# Tuning a minibinder against a RelE/ParE family toxin

Target sequence: MTAATRYSQAARGDLLDIWLHIAADDVTAADNQLGRLEAAVTRLRDFPDIGHHREDAGRSLRVLLQDSFLIIYRHEPDAGVVTIERIVHGSRNLTAIFDA

Starting binder sequence: MNLRKKIRKLKAKLLSFIFSEKDVDLFEYLKKNGGSKVKKFFKKNRSEVKEIKEELKKSKNPDDKKAGKILEKFLKYAE

Structure prediction before any mutation:
Amino acid sequence: MTAATRYSQAARGDLLDIWLHIAADDVTAADNQLGRLEAAVTRLRDFPDIGHHREDAGRSLRVLLQDSFLIIYRHEPDAGVVTIERIVHGSRNLTAIFDA
Amino acid sequence: MNLRKKIRKLKAKLLSFIFSEKDVDLFEYLKKNGGSKVKKFFKKNRSEVKEIKEELKKSKNPDDKKAGKILEKFLKYAE
């Protein structure tokens, strides 16, 4: 059964930041990156447990690497929902770089 | 108002402008509408964006300088 996908407000902002950083130089490249991230999220809808399990801070988070980005999500099997919590560059801290 | 608060407000305005409609497929929406919506936003808010861009370019913080260059590019493309 394919899981439903939801996005936190933080993940929505992350996605916009990713698109803006790339699109400033090349809108087509930005759209292509979105396509690859979308394909990764589509995989999570079908195979929600493929990401590495992380129990840091007492939360059940999973991480899937796509290109240089980490998709941080949780899977709620009883609800059939995958919630995308963050999408961050793999070599970066969660810093202000996406905010400015 | 300090620079950080100005940046947060601008980003919140942009997010609200882009995602003002209920849309369950975030990726498809951005791919179809992101470029045109961003250009329209920068046109409508040119003065505010230009002010923030100038403050970012004057900042000693290298991330702020980079953000200023990004805003400058979008102001140019929104011409």

The target is a type II toxin-antitoxin system RelE/ParE family toxin from the Erythrobacter/Porphyrobacter group, and the binder is a 79-residue, three-helix protein. All structures and outcomes here are computed predictions, not assay results.

The site is largely nonpolar, with charged edges. Binder helix 1 lays L14, L15 and I18 against target L16. Helix 2 sets F27 among target Y7, L15, L34, L37, E38 and V41, while helix 3 gathers I70, K73 and F74 around target A24. Each variant is made from the best design so far, called the parent.

## L14W and F74M

Is this variant a gain, a loss or neutral for binding?

Prediction: A loss.

In the parent, binder L14 touches target L16, and binder F74 covers target L20, A23 and A24. The variant cannot be placed confidently on the target. Crowding at 14 or losing the ring at 74 could be responsible.

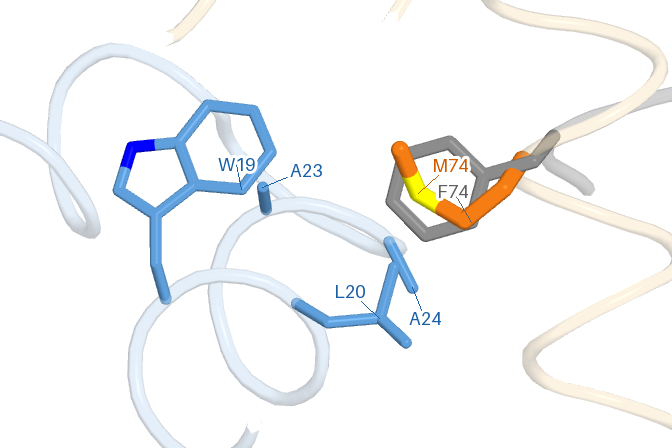
Binder F74M is shown with the old side chain gray, the new one orange and target W19, L20, A23 and A24 blue. These views use one predicted model apiece and draw its polar contacts as dashes; the text goes by what most predictions agree on, which may be fewer bonds.

## K11S and A67L

Does this variant gain or lose affinity compared with the parent?

Prediction: Neither; affinity is conserved.

Serine gives up binder K11's salt bridge to target D17, and neither side chain at 67, in helix 3, holds a steady contact. Binder L30 newly reaches target L16, which may compensate. The parent stays.

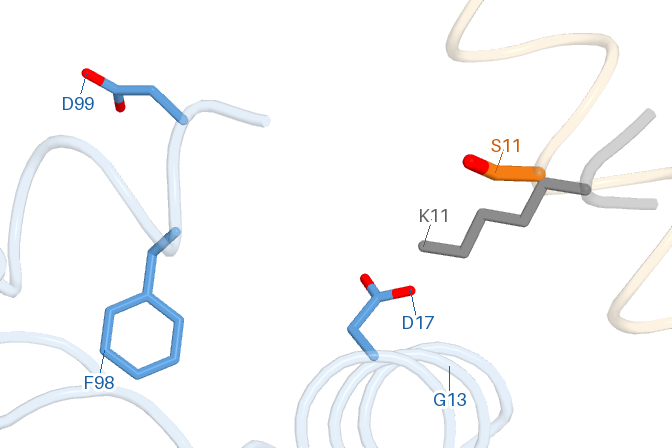
Binder K11S appears with target G13, D17, F98 and D99.

## F74K

Would F74K bind more weakly than the parent, or more strongly?

Prediction: More weakly, most likely.

A flexible, charged side chain replaces the ring lying on target L20, A23 and A24, and no reliable bound arrangement emerges. That nonpolar patch probably cannot repay the cost of taking lysine out of water.

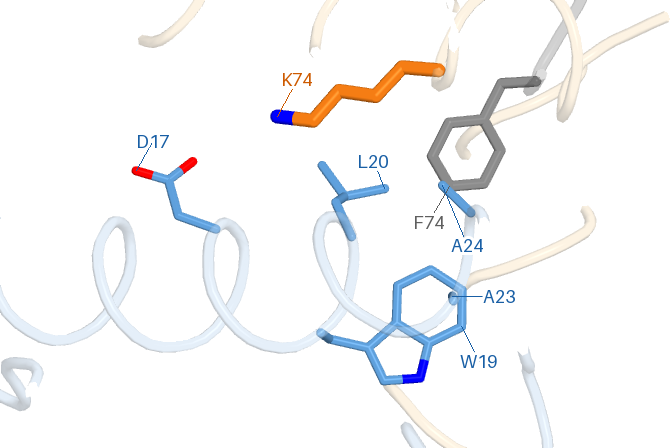
Binder F74K is drawn with target W19, L20, A23 and A24.

## K11L and Y77F

What is the binding outcome of K11L with Y77F?

Prediction: A reduction.

Leucine cannot keep the salt bridge to target D17, while binder Y77, in helix 3, has no steady contact to lose. The variant's placement is uncertain. Since K11S drops the same bridge in a neutral variant, that loss may not be the whole explanation.

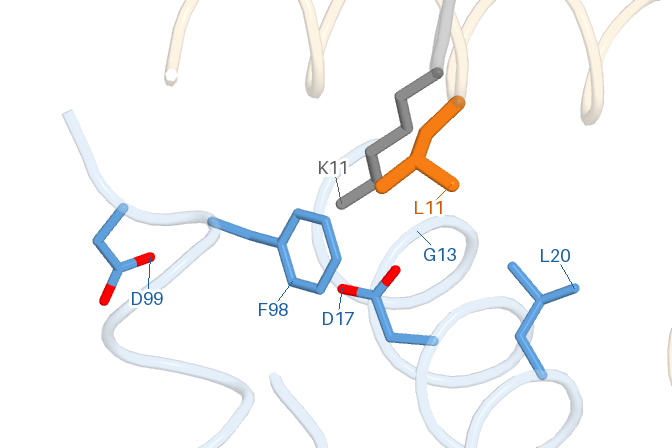
Binder K11L appears with target G13, D17, L20 and F98.

## K11R

Is K11R harmful or helpful to the complex?

Prediction: Helpful.

Arginine keeps helix 1's salt bridge to target D17 and also rests against target F98. Binder A67 now meets target I97. Arginine's long reach and flat, charged tip plausibly let it serve an acid and an aromatic ring at once. K11R is carried forward.

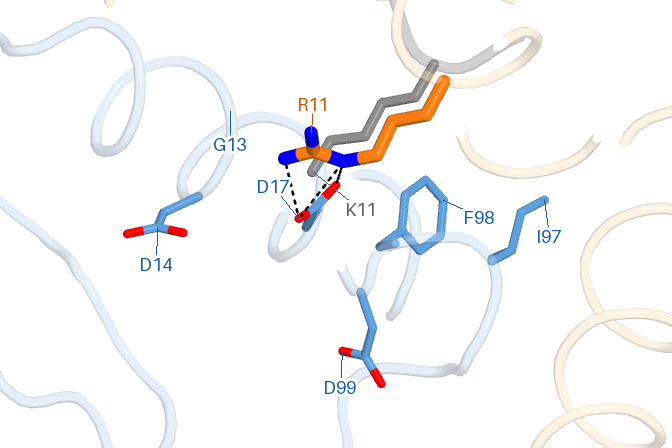
Binder K11R is shown with target G13, D17, I97 and F98.

## L14I and F19Y

Should this pair count as a gain, a loss or neutral for binding?

Prediction: Neutral.

Binder position 14 trades target L16 and L20 for F98. In the following loop, binder F19 only grazes target R12 and L16, whereas tyrosine lies against both and hydrogen-bonds to the R12 backbone. Binder V38 loses target L20. These shifts may cancel, and neither edit is kept.

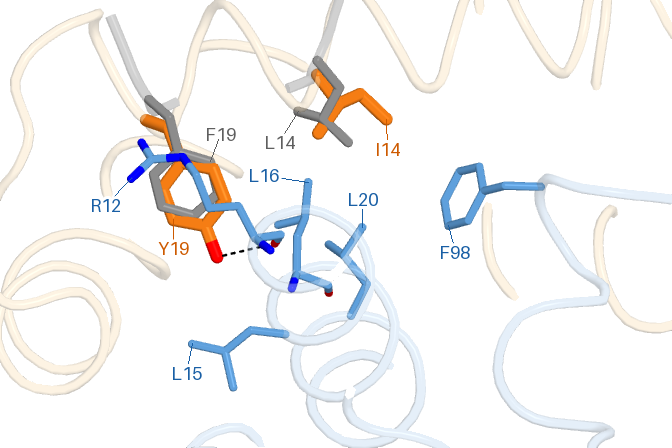
Binder F19Y and L14I appear with target R12, L16, L20 and F98.

## R4V and K66G

Do R4V and K66G raise or lower affinity?

Prediction: Neither; affinity holds.

Binder R4 merely brushes target A96, and V4, K66 and G66 make no steady contact. Binder V38 slips off target L20. Both edited positions appear peripheral, and the parent is unchanged.

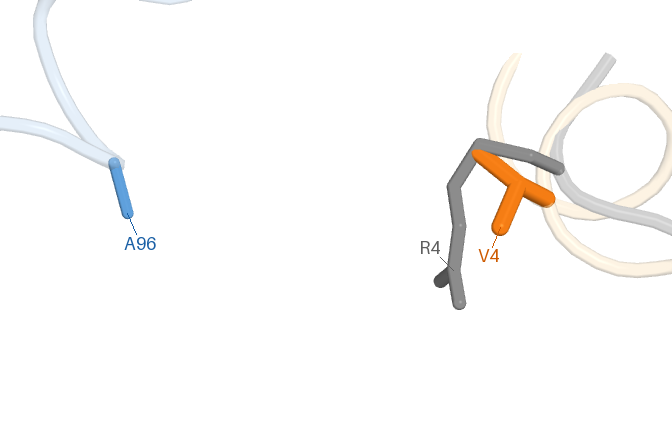
Binder R4V is drawn with target A96.

## F19D and K66Q

Would this variant bind more strongly than the parent, or more weakly?

Prediction: Probably neither; roughly equal.

Binder D19 turns a glancing contact with target R12 into a salt bridge, while position 66 stays unengaged. However, binder L14, L15 and L26 lose target L16, G13 and Y7, respectively. The lost packing may offset the new charge pair, and the edits are dropped.

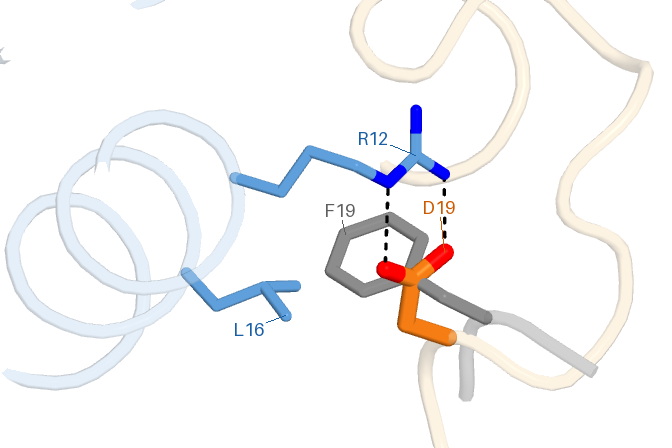
Binder F19D appears with target R12 and L16.

## F19I and K73Y

What happens to binding with F19I and K73Y?

Prediction: It declines.

Binder I19 settles against target R12. Tyrosine at 73 still touches target A24 but forfeits lysine's salt bridge to target D25. Binder I70 and F74 pick up target H21 and W19, while binder R11, L30 and A67 lose target F98, W19 and I97, respectively. The missing bridge is one plausible cause among several.

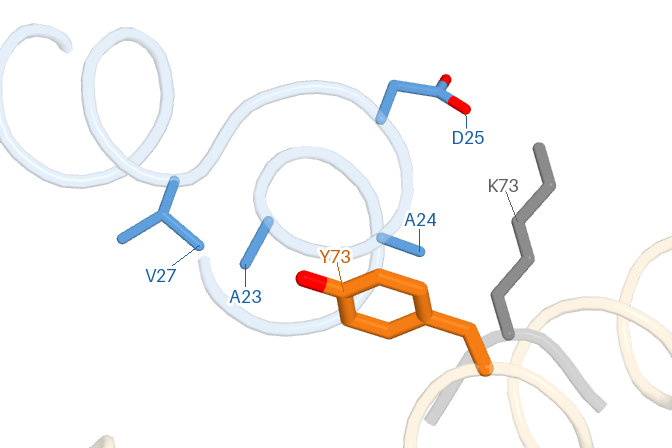
Binder K73Y is shown with target A23, A24, D25 and V27.

## I7V and E79Q

Do I7V and E79Q help or harm the complex?

Prediction: Neither; roughly neutral.

Shortening binder I7 in helix 1 moves its contact from target I97 to F98, apparently an even exchange of nonpolar partners. The binder's last residue has no steady contact in either form. The parent stands.

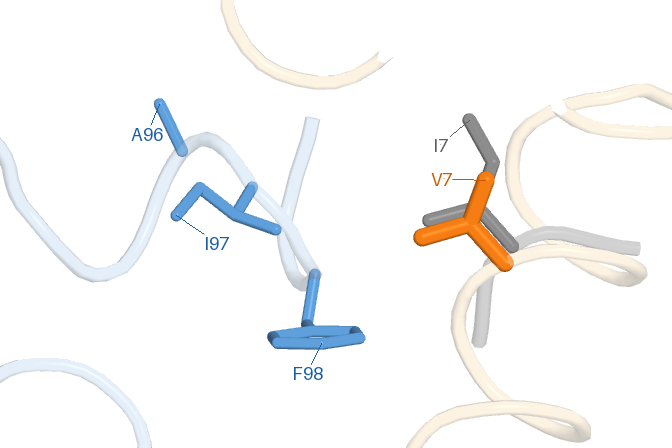
Binder I7V appears with target A96, I97 and F98.

## L26E and Y77R

Is L26E with Y77R a binding gain, a loss or neutral?

Prediction: A gain.

In helix 2, binder E26 gives up target L15 but keeps target Y7 and R12, adding a salt bridge to the latter. Binder Y77 touches target V27 in this parent; arginine instead leans on target A24 and hydrogen-bonds to the backbone of A23 and A24. Backbone carbonyls are natural partners for arginine's donors.

Binder R11 also gains a hydrogen bond to the backbone of target F98, and binder F74 reaches target W19. Either edit could drive the gain, and both are carried forward.

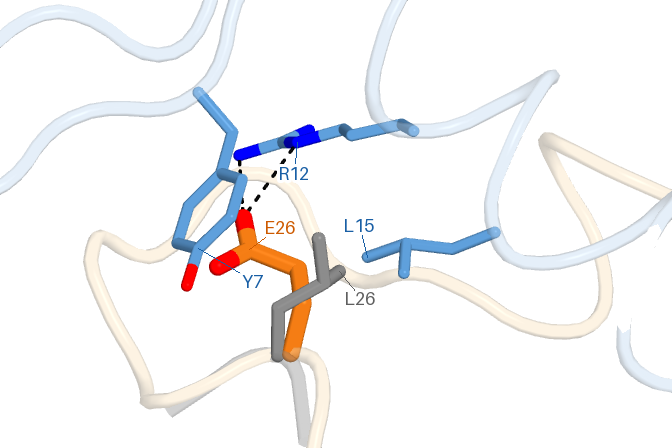
Binder L26E is drawn with target Y7, R12 and L15.

## E54D

Does the E54D variant gain or lose affinity?

Prediction: Neither; affinity stays about level.

This helix 2 position has no steady target contact with either acid. Elsewhere, binder D63 meets target A96 and binder R11 loses its hydrogen bond to target F98, with no evident net effect. The edit is not kept.

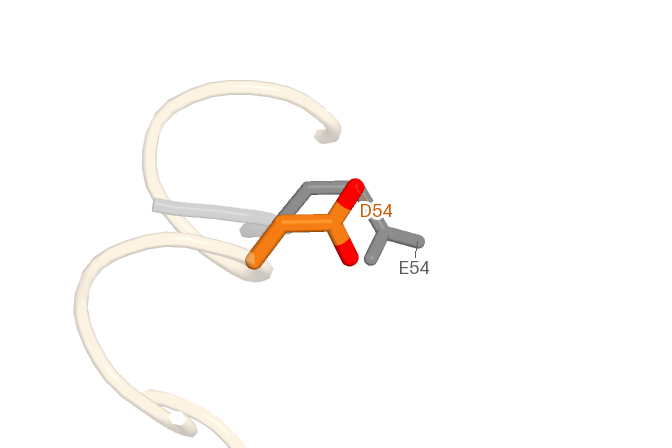
Binder E54D is shown with no target residue near enough to draw.

## K22R and I70V

Would K22R with I70V weaken or strengthen binding?

Prediction: Weaken it, most likely.

Binder loop position 22 only skims target R12 with either side chain. Binder I70 spans target A24 and I97, but the shorter valine reaches only A24, and binder R11 loses its hydrogen bond to target F98. The contacts point toward I70V, although it is not tested alone.

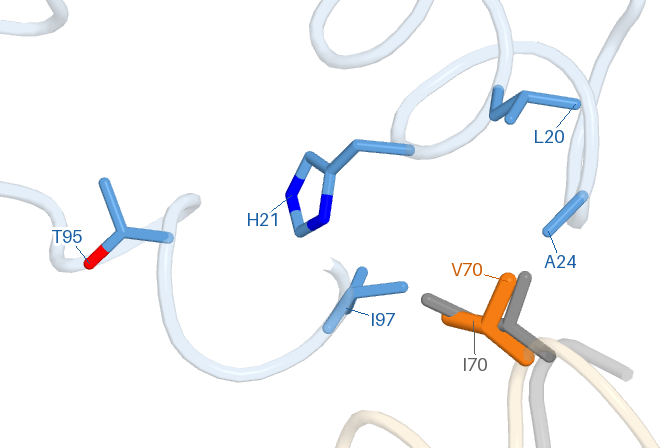
Binder I70V appears with target L20, H21, A24 and I97.

## K22R and E26P

What is the binding outcome of K22R with E26P?

Prediction: A large improvement.

Proline sacrifices the salt bridge to target R12 but nestles against target Y7, R12 and L15. Binder V24 gains a backbone hydrogen bond to target R12, while binder R22 has no steady contact and binder L30 loses target W19.

Proline restricts the backbone and often suits the start of a helix, so it may steady helix 2 and the preceding loop. K22R also occurs in the previous, poorer variant, which suggests that E26P matters more without proving it. Both edits enter the parent.

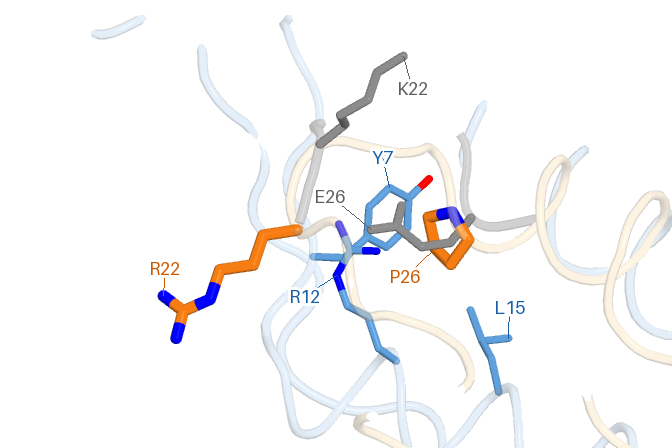
Binder E26P and K22R are shown with target Y7, R12 and L15.

## L14W

Is L14W on its own helpful or harmful to the complex?

Prediction: Very harmful.

Tryptophan keeps leucine's contact with target L16 and adds target L20, so the contacts do not explain the drop. Its bulk may strain the fit of helix 1. That reading agrees with the earlier loss involving L14W and the neutral variant containing the smaller L14I.

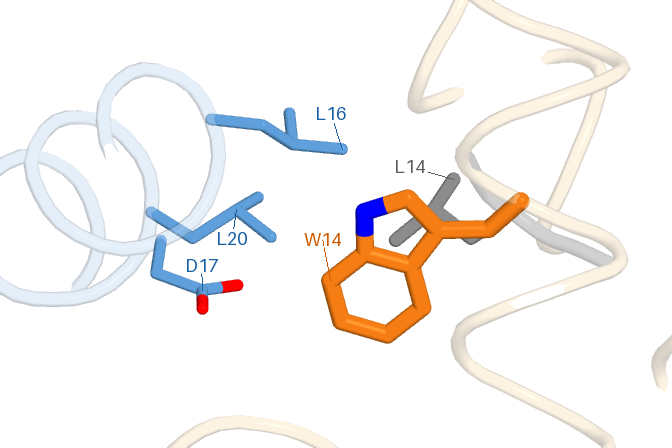
Binder L14W appears with target L16, D17 and L20.

## V24G and P26L

Does this pair rate as a gain, a loss or neutral for binding?

Prediction: A large loss.

Leucine touches target Y7, R12 and L15, just as proline does. Binder G24, however, loses the backbone hydrogen bond to target R12 and only grazes target Y7. Binder L30 loses target L16, and a new salt bridge from binder D23 to target R12 does not rescue the variant. Both edits free the backbone, so a looser loop is a plausible cause.

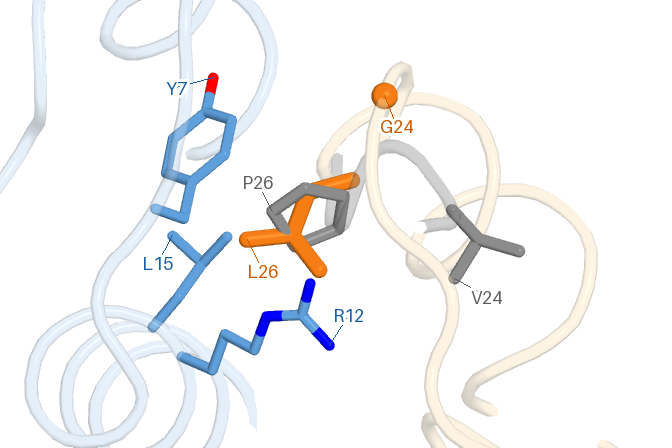
Binder P26L and V24G are drawn with target Y7, R12 and L15.

## L14E and L30N

Does this variant gain or lose affinity relative to the parent?

Prediction: It loses a great deal.

In the parent, binder L14 meets target L16, and binder L30 lies against target L15, L16 and L34. With both made polar, no dependable bound pose is found. These target leucines offer no side-chain hydrogen bonds, so burying glutamate or asparagine is probably costly, though each edit's share is unknown.

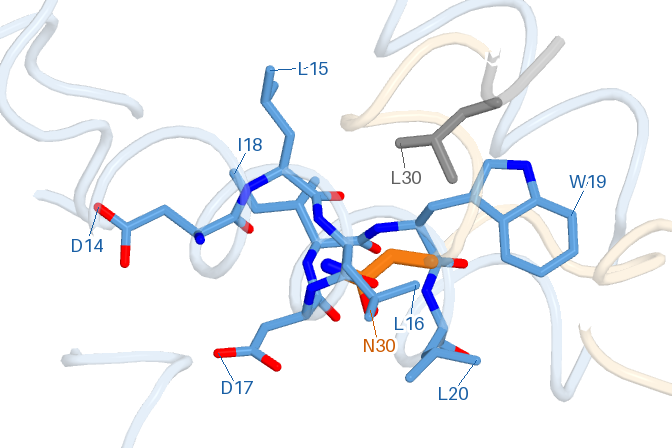
Binder L30N, overlaid on the parent's pose, appears with target L15, L16, W19 and L20.

## The resulting design

The best design carries K11R, K22R, L26P (by way of L26E) and Y77R. It is predicted to bind far better than the start, with a confidently modelled interface.

Final sequence: MNLRKKIRKLRAKLLSFIFSERDVDPFEYLKKNGGSKVKKFFKKNRSEVKEIKEELKKSKNPDDKKAGKILEKFLKRAE

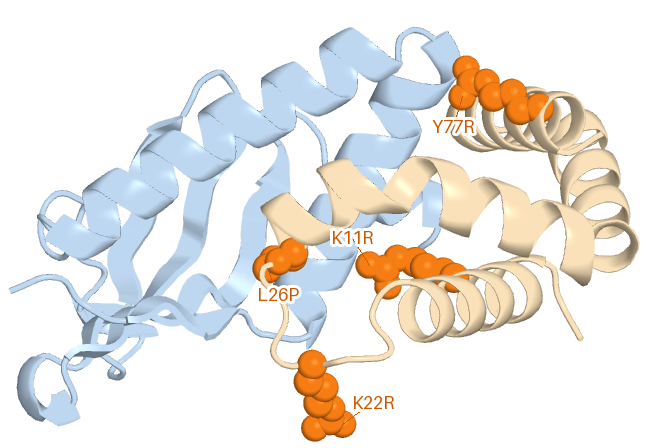
The whole final complex shows the target in pale blue, the binder in pale orange and the side chains that differ from the start as orange spheres.

## What this target wants from a binder

The predictions favor a closely fitted nonpolar center. Binder L14, L15, I18 and L30 surround target L16, binder F27 occupies the patch around target L34 and L37, and binder F74 covers target W19, L20, A23 and A24. F27 is never edited, so its role rests on contacts alone. Binder position 70 seems to need enough length to span target A24 and I97.

At the edges, they favor long, positive side chains: binder R11 for target D17 and F98, binder K73 for target D25, and binder R77 for the backbone of target A23 and A24. Near target R12, they favor binder P26 together with the backbone hydrogen bond from binder V24.

The predictions argue against tryptophan at binder position 14 and lysine at 74. Paired edits also caution against polar residues at 14 and 30, a shorter residue at 70, losing the charge at 73, and added flexibility at 24 and 26. An extra contact or salt bridge does not reliably improve predicted binding, so judge each by the packing it preserves.